Researcher: The target is the tRNA threonylcarbamoyladenosine biosynthesis protein TsaE from Actinomycetota: MKTSVTSVEQMQQLGEKIGKILKPGDVVVLTGELAAGKTVLTQGIASAFGIENVTSPTFVISRIHKGVPNFIHIDAYRLLDSGVNSFTDLDFESYLPNSIFVIEWGADFVSTLTDQYLDIKISQGDNENSRNIEINGVGQRWADFKL

The starting minibinder is: SEEEERQAKLREQEGHLEAAKEMLEDYEEELRIVLENPGGEGYAERVNYFESMVATLKENIKIYKKMIKVVAAQ

Modeller: The structures and effects discussed here are computed predictions, not measurements, and real binding may differ.

Researcher: What does A55L/I63E do in the binder's second helix?

Modeller: It is disfavored by the calculation. Neither the starting design nor this mutant is placed reliably on the target, so contacts cannot explain the difference. The starting design remains our reference.

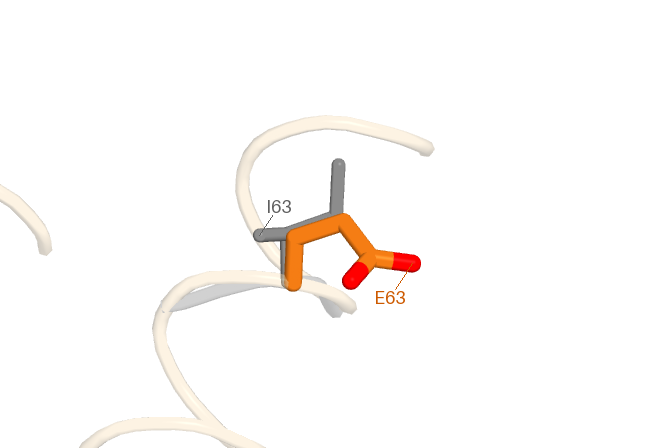
I63E, with the old binder overlaid on the new pose, the old side chain gray and the new orange; target residues, otherwise blue, are too distant to appear. Dashes in these pictures mark polar contacts in a single prediction; only those that persist from model to model count as bonds in the text.

Researcher: And K62Q, on the same helix?

Modeller: Predicted affinity decreases. The change removes a positive charge, but with the binding geometry still uncertain, no particular interaction can be blamed. The binder keeps K62.

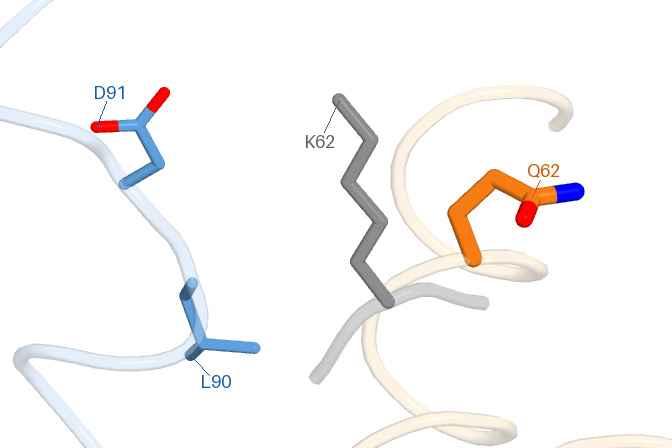
K62Q beside target L90 and D91.

Researcher: What about K66L, a turn further along?

Modeller: That is predicted to bind far more tightly and becomes the reference. The binder now takes a well-defined position, with L66 against target V84 and L90. Leucine probably suits this hydrophobic patch because it can be buried without the cost of stripping water from a charge.

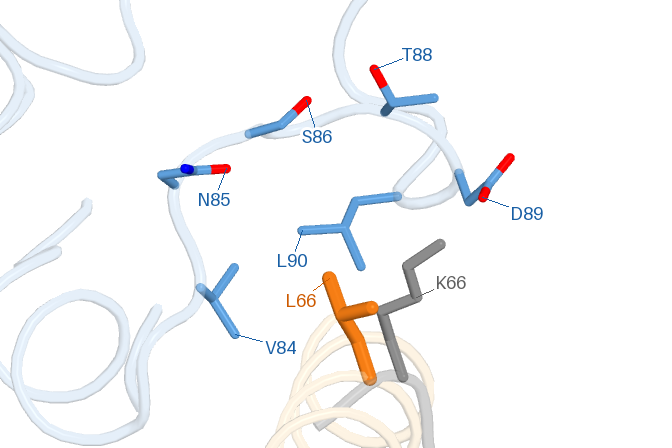
K66L with target V84, S86, D89 and L90.

Researcher: How does I63Q compare with that?

Modeller: It is a much poorer predicted binder. Binder I63 sits among target I61, L79, L90 and F92, and with glutamine the docking becomes uncertain. A polar amide would presumably lack hydrogen-bond partners in that greasy pocket.

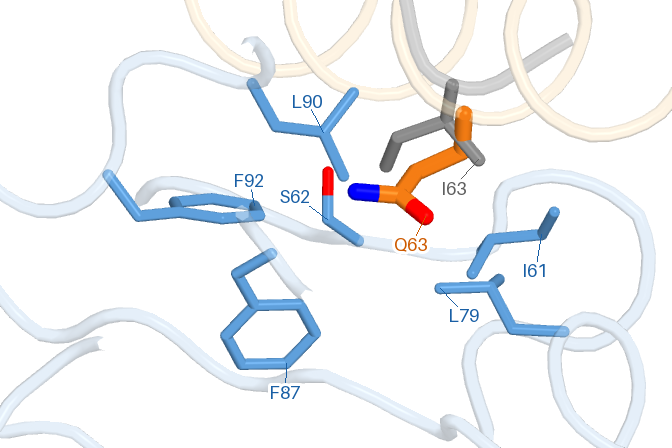
I63Q overlaid on the reference pose, among target I61, L79, L90 and F92.

Researcher: Suppose we combine E12H/E59D/N60Y/L66T.

Modeller: The calculation strongly disfavors it, and no dependable complex emerges. In the reference, binder E12 on the first helix only grazes target R78, but E59 lies against target I64 and F92, and N60 hydrogen-bonds to target S62. Aspartate shortens the reach, tyrosine may crowd the polar site, and threonine replaces the helpful leucine. Their effects cannot be separated.

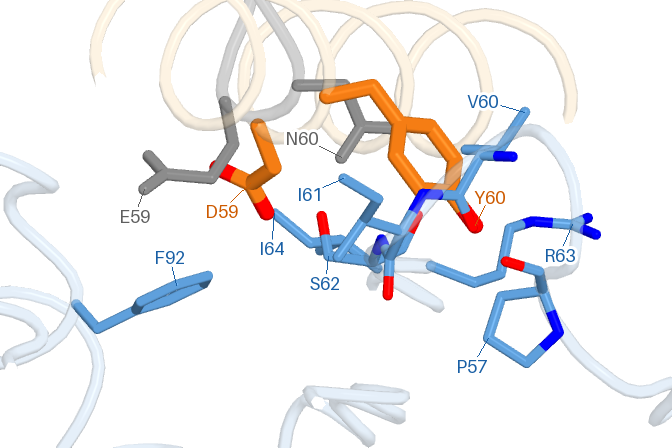
N60Y and E59D overlaid on the reference pose, near target V60, S62, I64 and F92.

Researcher: What happens with T56M alone?

Modeller: Predicted affinity drops sharply. Binder T56, in the second helix, rests on target R63 and hydrogen-bonds to the backbone of target I64. Methionine is longer and has no hydroxyl, either of which could explain why the mutant lacks a settled position.

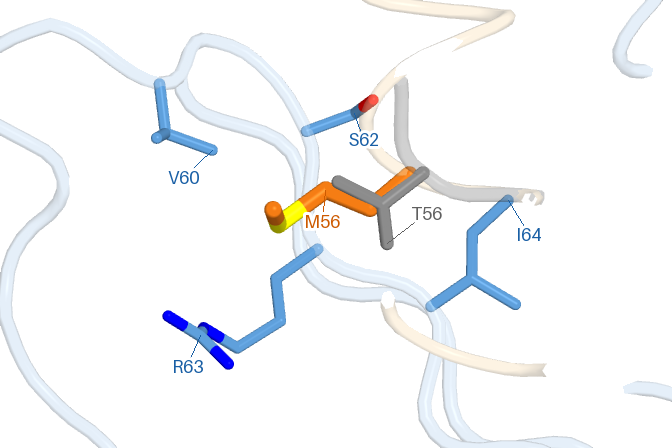
T56M beside target S62, R63 and I64.

Researcher: And S52A/A55S/I63V/L66F, all along that helix?

Modeller: This is expected to reduce affinity greatly, and the placement becomes unreliable. S52A removes a hydroxyl that bonds to the backbone of target K66, while A55S puts a polar group beside target I64. Binder positions 63 and 66 stay hydrophobic but change size, so shape may matter too, though no single cause is isolated.

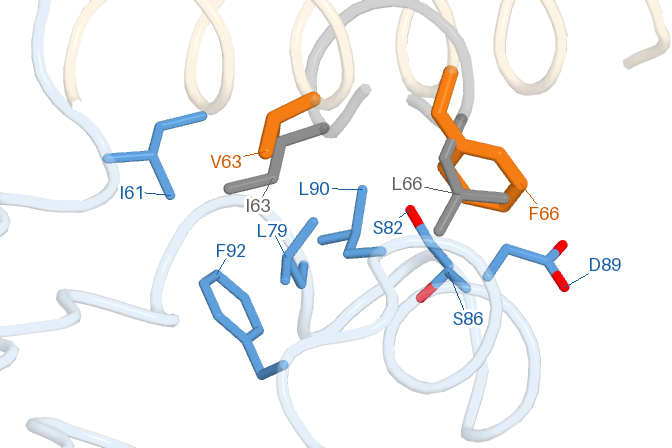
I63V and L66F with target I61, L79, L90 and F92.

Researcher: What does K9Q do in the first helix?

Modeller: It is predicted to bind more weakly. Binder K9 donates a hydrogen bond to the backbone of target D81, whereas glutamine finds no lasting partner, perhaps because it is shorter. Bonds from binder Q13 to target S82 and binder H16 to target R78 also disappear, and new packing elsewhere apparently does not compensate.

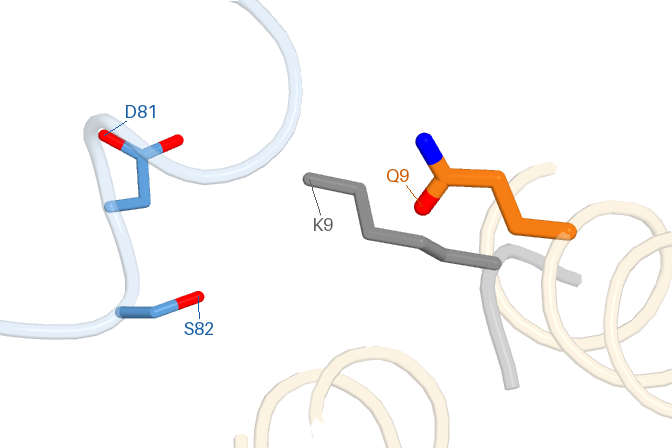
K9Q near target D81 and S82.

Researcher: How about A55Y in the second helix?

Modeller: It is heavily disfavored by the calculation. Tyrosine keeps alanine's contact with target I64 and adds target K66, but binder N60 loses packing with target S62, and binder I63 with target F92. The bulky ring may nudge the helix away from more valuable contacts.

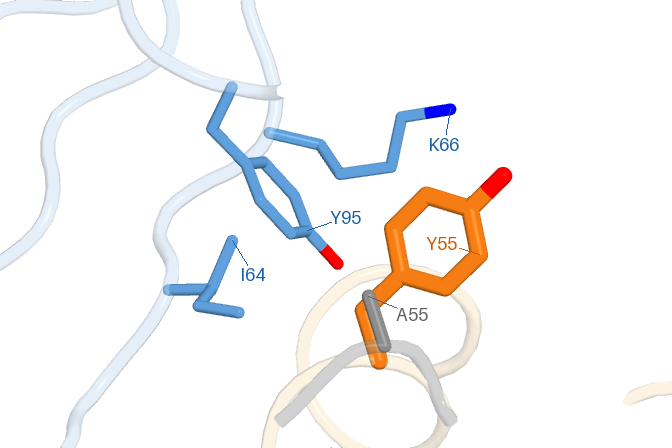
A55Y beside target I64, K66 and Y95.

Researcher: What if the binder carries T56I/N60L?

Modeller: Predicted affinity falls steeply, with no trustworthy docking. Binder T56 and N60 hydrogen-bond to the backbone of a target strand, at I64 and S62 respectively. Hydrophobic side chains of similar size cannot do that, and would probably leave buried backbone groups unsatisfied.

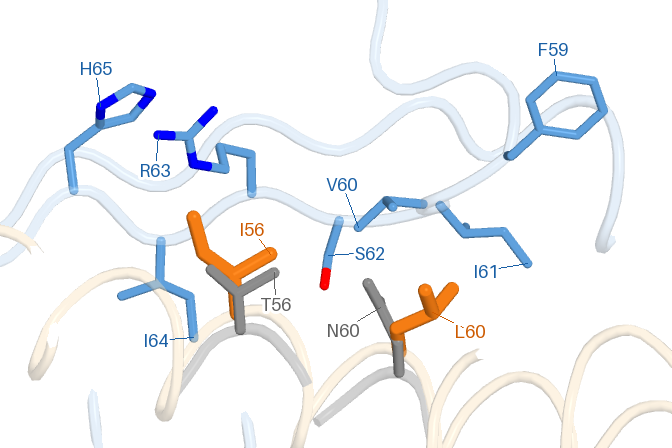
T56I and N60L overlaid on the reference pose, along target F59 through H65.

Researcher: And E12H/Q74M?

Modeller: That gives a poorer predicted binder, so the reference still carries only K66L. Histidine loses glutamate's faint contact with target R78. At the binder's C-terminus, methionine loses glutamine's hydrogen bond to the backbone of target S82, and binder Q13 also lets go of that serine. These polar losses may account for the result, but either change could be responsible.

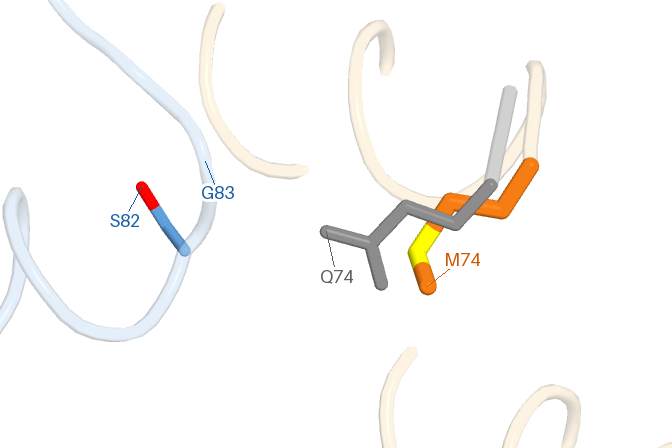
Q74M near target S82 and G83.

Researcher: What does H16Y do in the first helix?

Modeller: It is expected to enhance affinity and joins the reference. Histidine's hydrogen bond to target R78 gives way to tyrosine packing against target T58 and F59. Binder A19 now meets that phenylalanine too, and binder N60 gains a bond to the backbone of target I61. Covering the aromatic loop residue seems worth more than the lost bond.

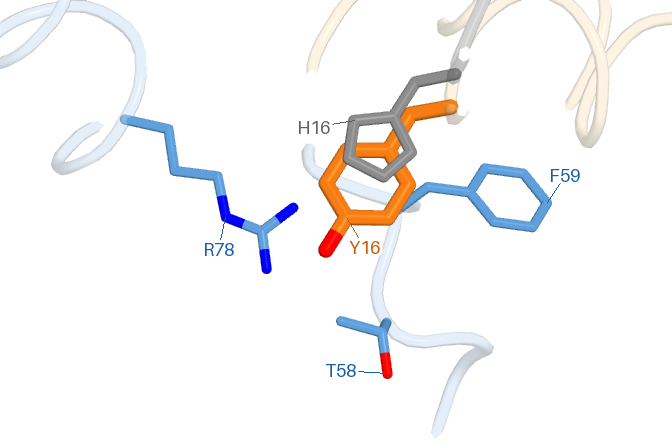
H16Y with target T58, F59 and R78.

Researcher: And A19E, one turn along?

Modeller: The mutant is predicted to bind more weakly. Alanine fits against target F59, while glutamate only brushes it, and binder N60 loses its bond to target I61. In this background, the larger charged side chain may disturb the fit around the loop.

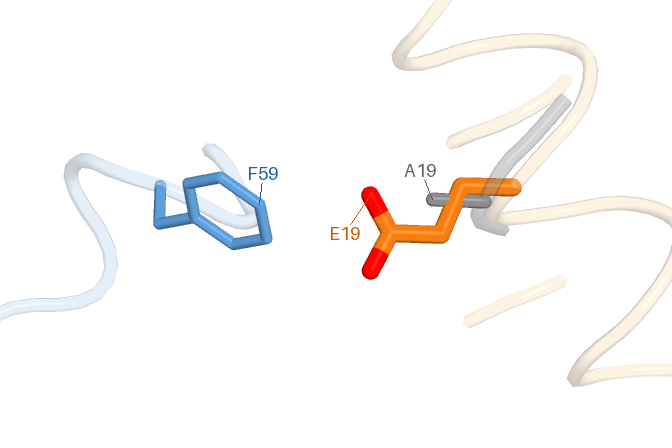
A19E beside target F59.

Researcher: How does Q13D/E51Q/E59Y/Y64V fare?

Modeller: It is disfavored by the calculation. Binder position 13 trades a hydrogen bond with target S82 for a salt bridge with target R78, position 51 stays marginal, and Y59 reaches target L90 and Y95. However, binder Y64 had packed against target F59 and I61 and bonded to the F59 backbone and to R78; valine merely skims I61. That loss plausibly outweighs the gains.

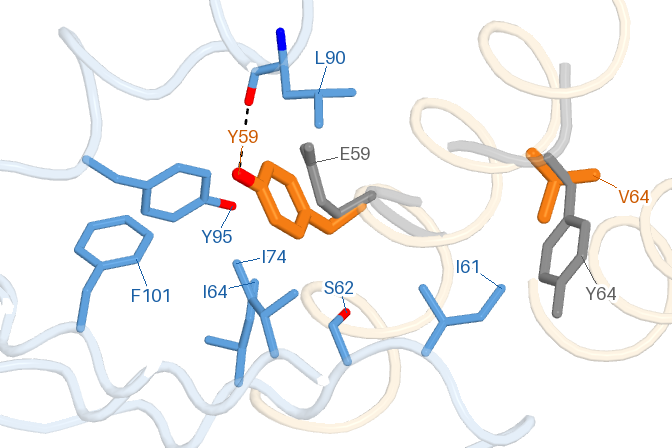
E59Y and Y64V with target I61, I64, L90 and Y95.

Researcher: What about Y16W/K62V/Y64V/V71A?

Modeller: This is a far poorer predicted binder, with no clear binding position. Besides giving up binder Y64, it removes the salt bridge from binder K62 to target D91, trims binder V71 where it meets target S82, and enlarges the ring beside target F59. Any of these could contribute.

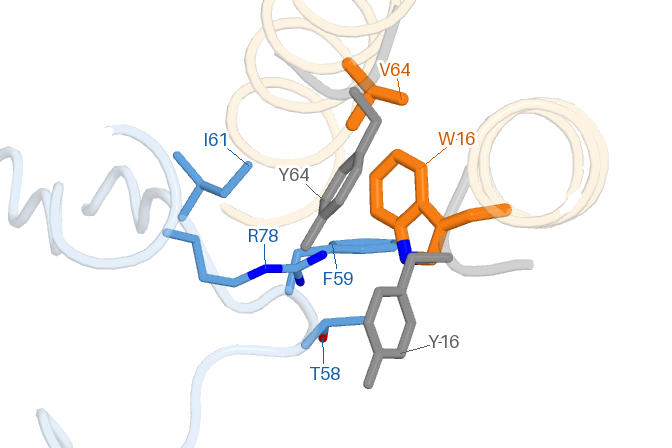
Y16W and Y64V near target T58, F59, I61 and R78.

Researcher: And G42N/E59M?

Modeller: Predicted affinity increases, and both changes enter the reference. Binder position 42, in a loop, makes no persistent target contact either way. M59 keeps glutamate's contacts with target I64 and F92 and adds L90, although binder A19 slips off target F59. An uncharged, flexible chain on a hydrophobic surface is the likelier explanation, but E59M is not assessed alone.

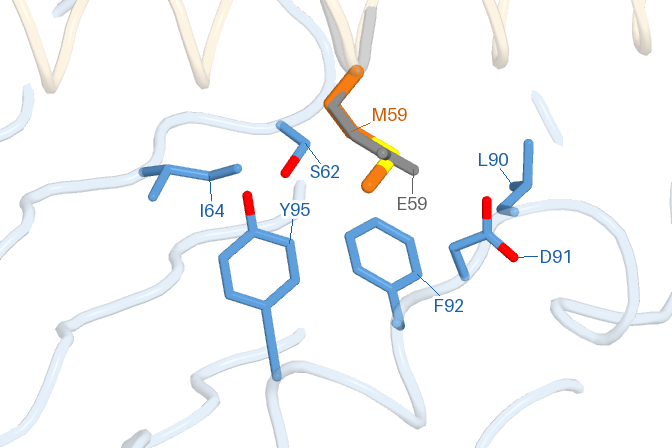
E59M among target I64, L90, F92 and Y95.

Researcher: What comes of A19E/A20L/E30K/A55L?

Modeller: The combination is favored by the calculation and becomes the reference. Binder E19 now reaches target F59, L20 offers that ring more surface than alanine, and K30 has no stable target partner. Binder L55 spans target I64 and K66. Salt bridges appear from binder E12 to target R78 and binder E51 to target K66, while binder Y64 loses its bond to R78. A19E is disfavored alone in an earlier background, as is A55L alongside I63E, so they may depend on context or simply be carried by the other changes.

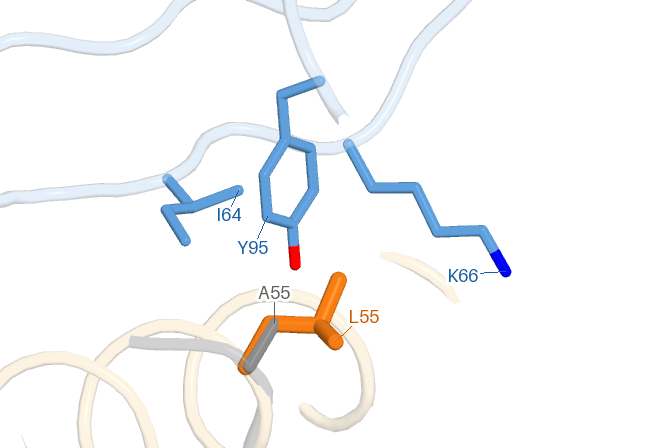
A55L beside target I64, K66 and Y95.

Researcher: What does N48D/M67E do in the second helix?

Modeller: It is predicted to bind much more weakly. Binder M67 nestles among target I61, R78, L79 and S82; glutamate retains packing only with L79, plus a hydrogen bond to S82. Binder D48 cannot donate asparagine's bond to the backbone of target K66. Polar links from binder K9, E12 and Q13 are lost too. A partly buried charge and a missing donor could both be costly.

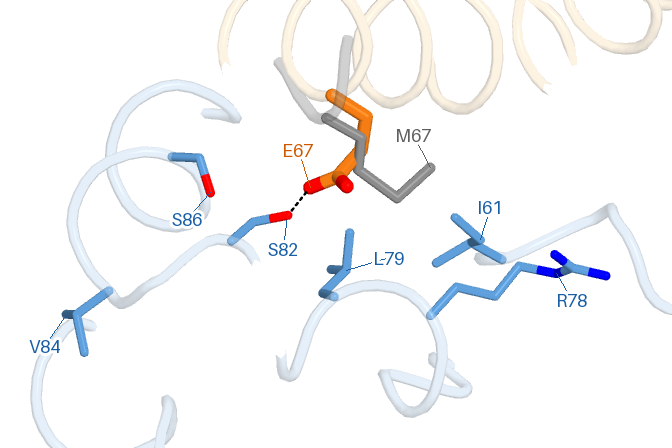
M67E among target I61, R78, L79 and S82.

Researcher: And E19L/N60R/I63A/L66I?

Modeller: A large decrease in affinity is predicted, and the complex is no longer well defined. Arginine is probably too long to reproduce binder N60's bonds to the target backbone, and alanine would underfill the pocket that binder I63 occupies. The other changes alter side chains facing target F59 and V84, so the blame cannot be apportioned.

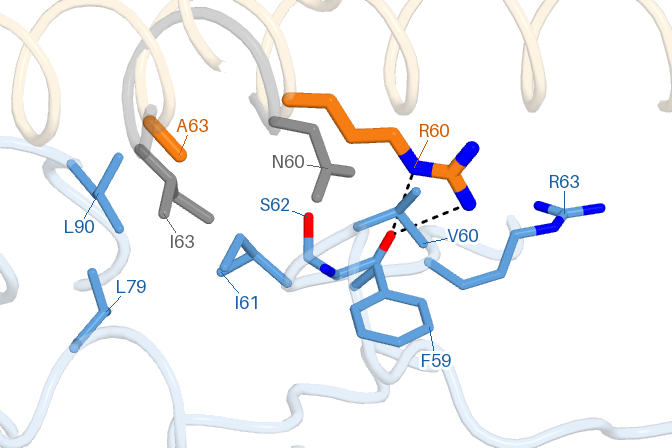
N60R and I63A with target V60, I61, S62, L79 and L90.

Researcher: Which design comes out best overall?

Modeller: The one carrying H16Y/A19E/A20L/E30K/G42N/A55L/E59M/K66L, which has a confidently modelled interface and is predicted to bind far more tightly than the start. Its sequence is: SEEEERQAKLREQEGYLEELKEMLEDYEEKLRIVLENPGGENYAERVNYFESMVLTLKMNIKIYKLMIKVVAAQ

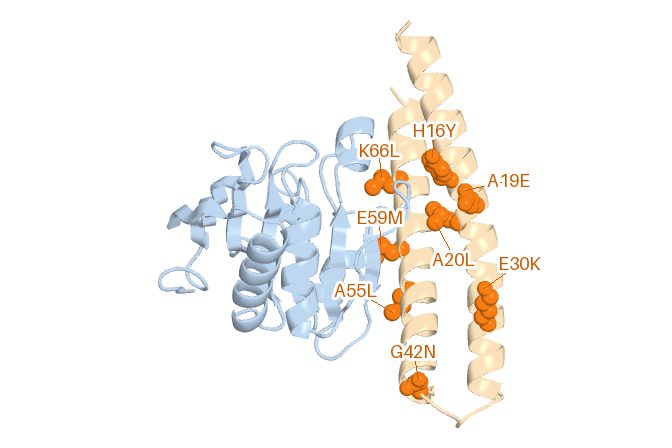
The final complex, with the target pale blue, the binder pale orange and side chains that differ from the start as orange spheres.

Researcher: So what does this target want from a binder?

Modeller: The predictions favor a hydrophobic face on the second helix, with binder M59, I63, L66 and M67 covering target I61, I64, L79, V84, L90 and F92. Single changes give the clearest support to leucine at 66 and isoleucine at 63. Alongside that face, they favor compact polar side chains, binder N48, S52, T56 and N60, that hydrogen-bond to the target backbone between I61 and K66.

Target F59 is best covered by aromatic and aliphatic groups, here binder Y16, L20, M23 and Y64. Around the edge, the preferred design pairs binder K9, E12, E51 and K62 with the opposite charges of target D81, R78, K66 and D91, respectively.

The calculations argue against polar or charged residues at binder positions 63 and 66, a tyrosine at 55, and replacing K9 or T56 with side chains that lose their backbone bonds. Replacing N60, shrinking Y64 and putting a charge at 67 also look unfavorable, though that evidence comes only from combined changes.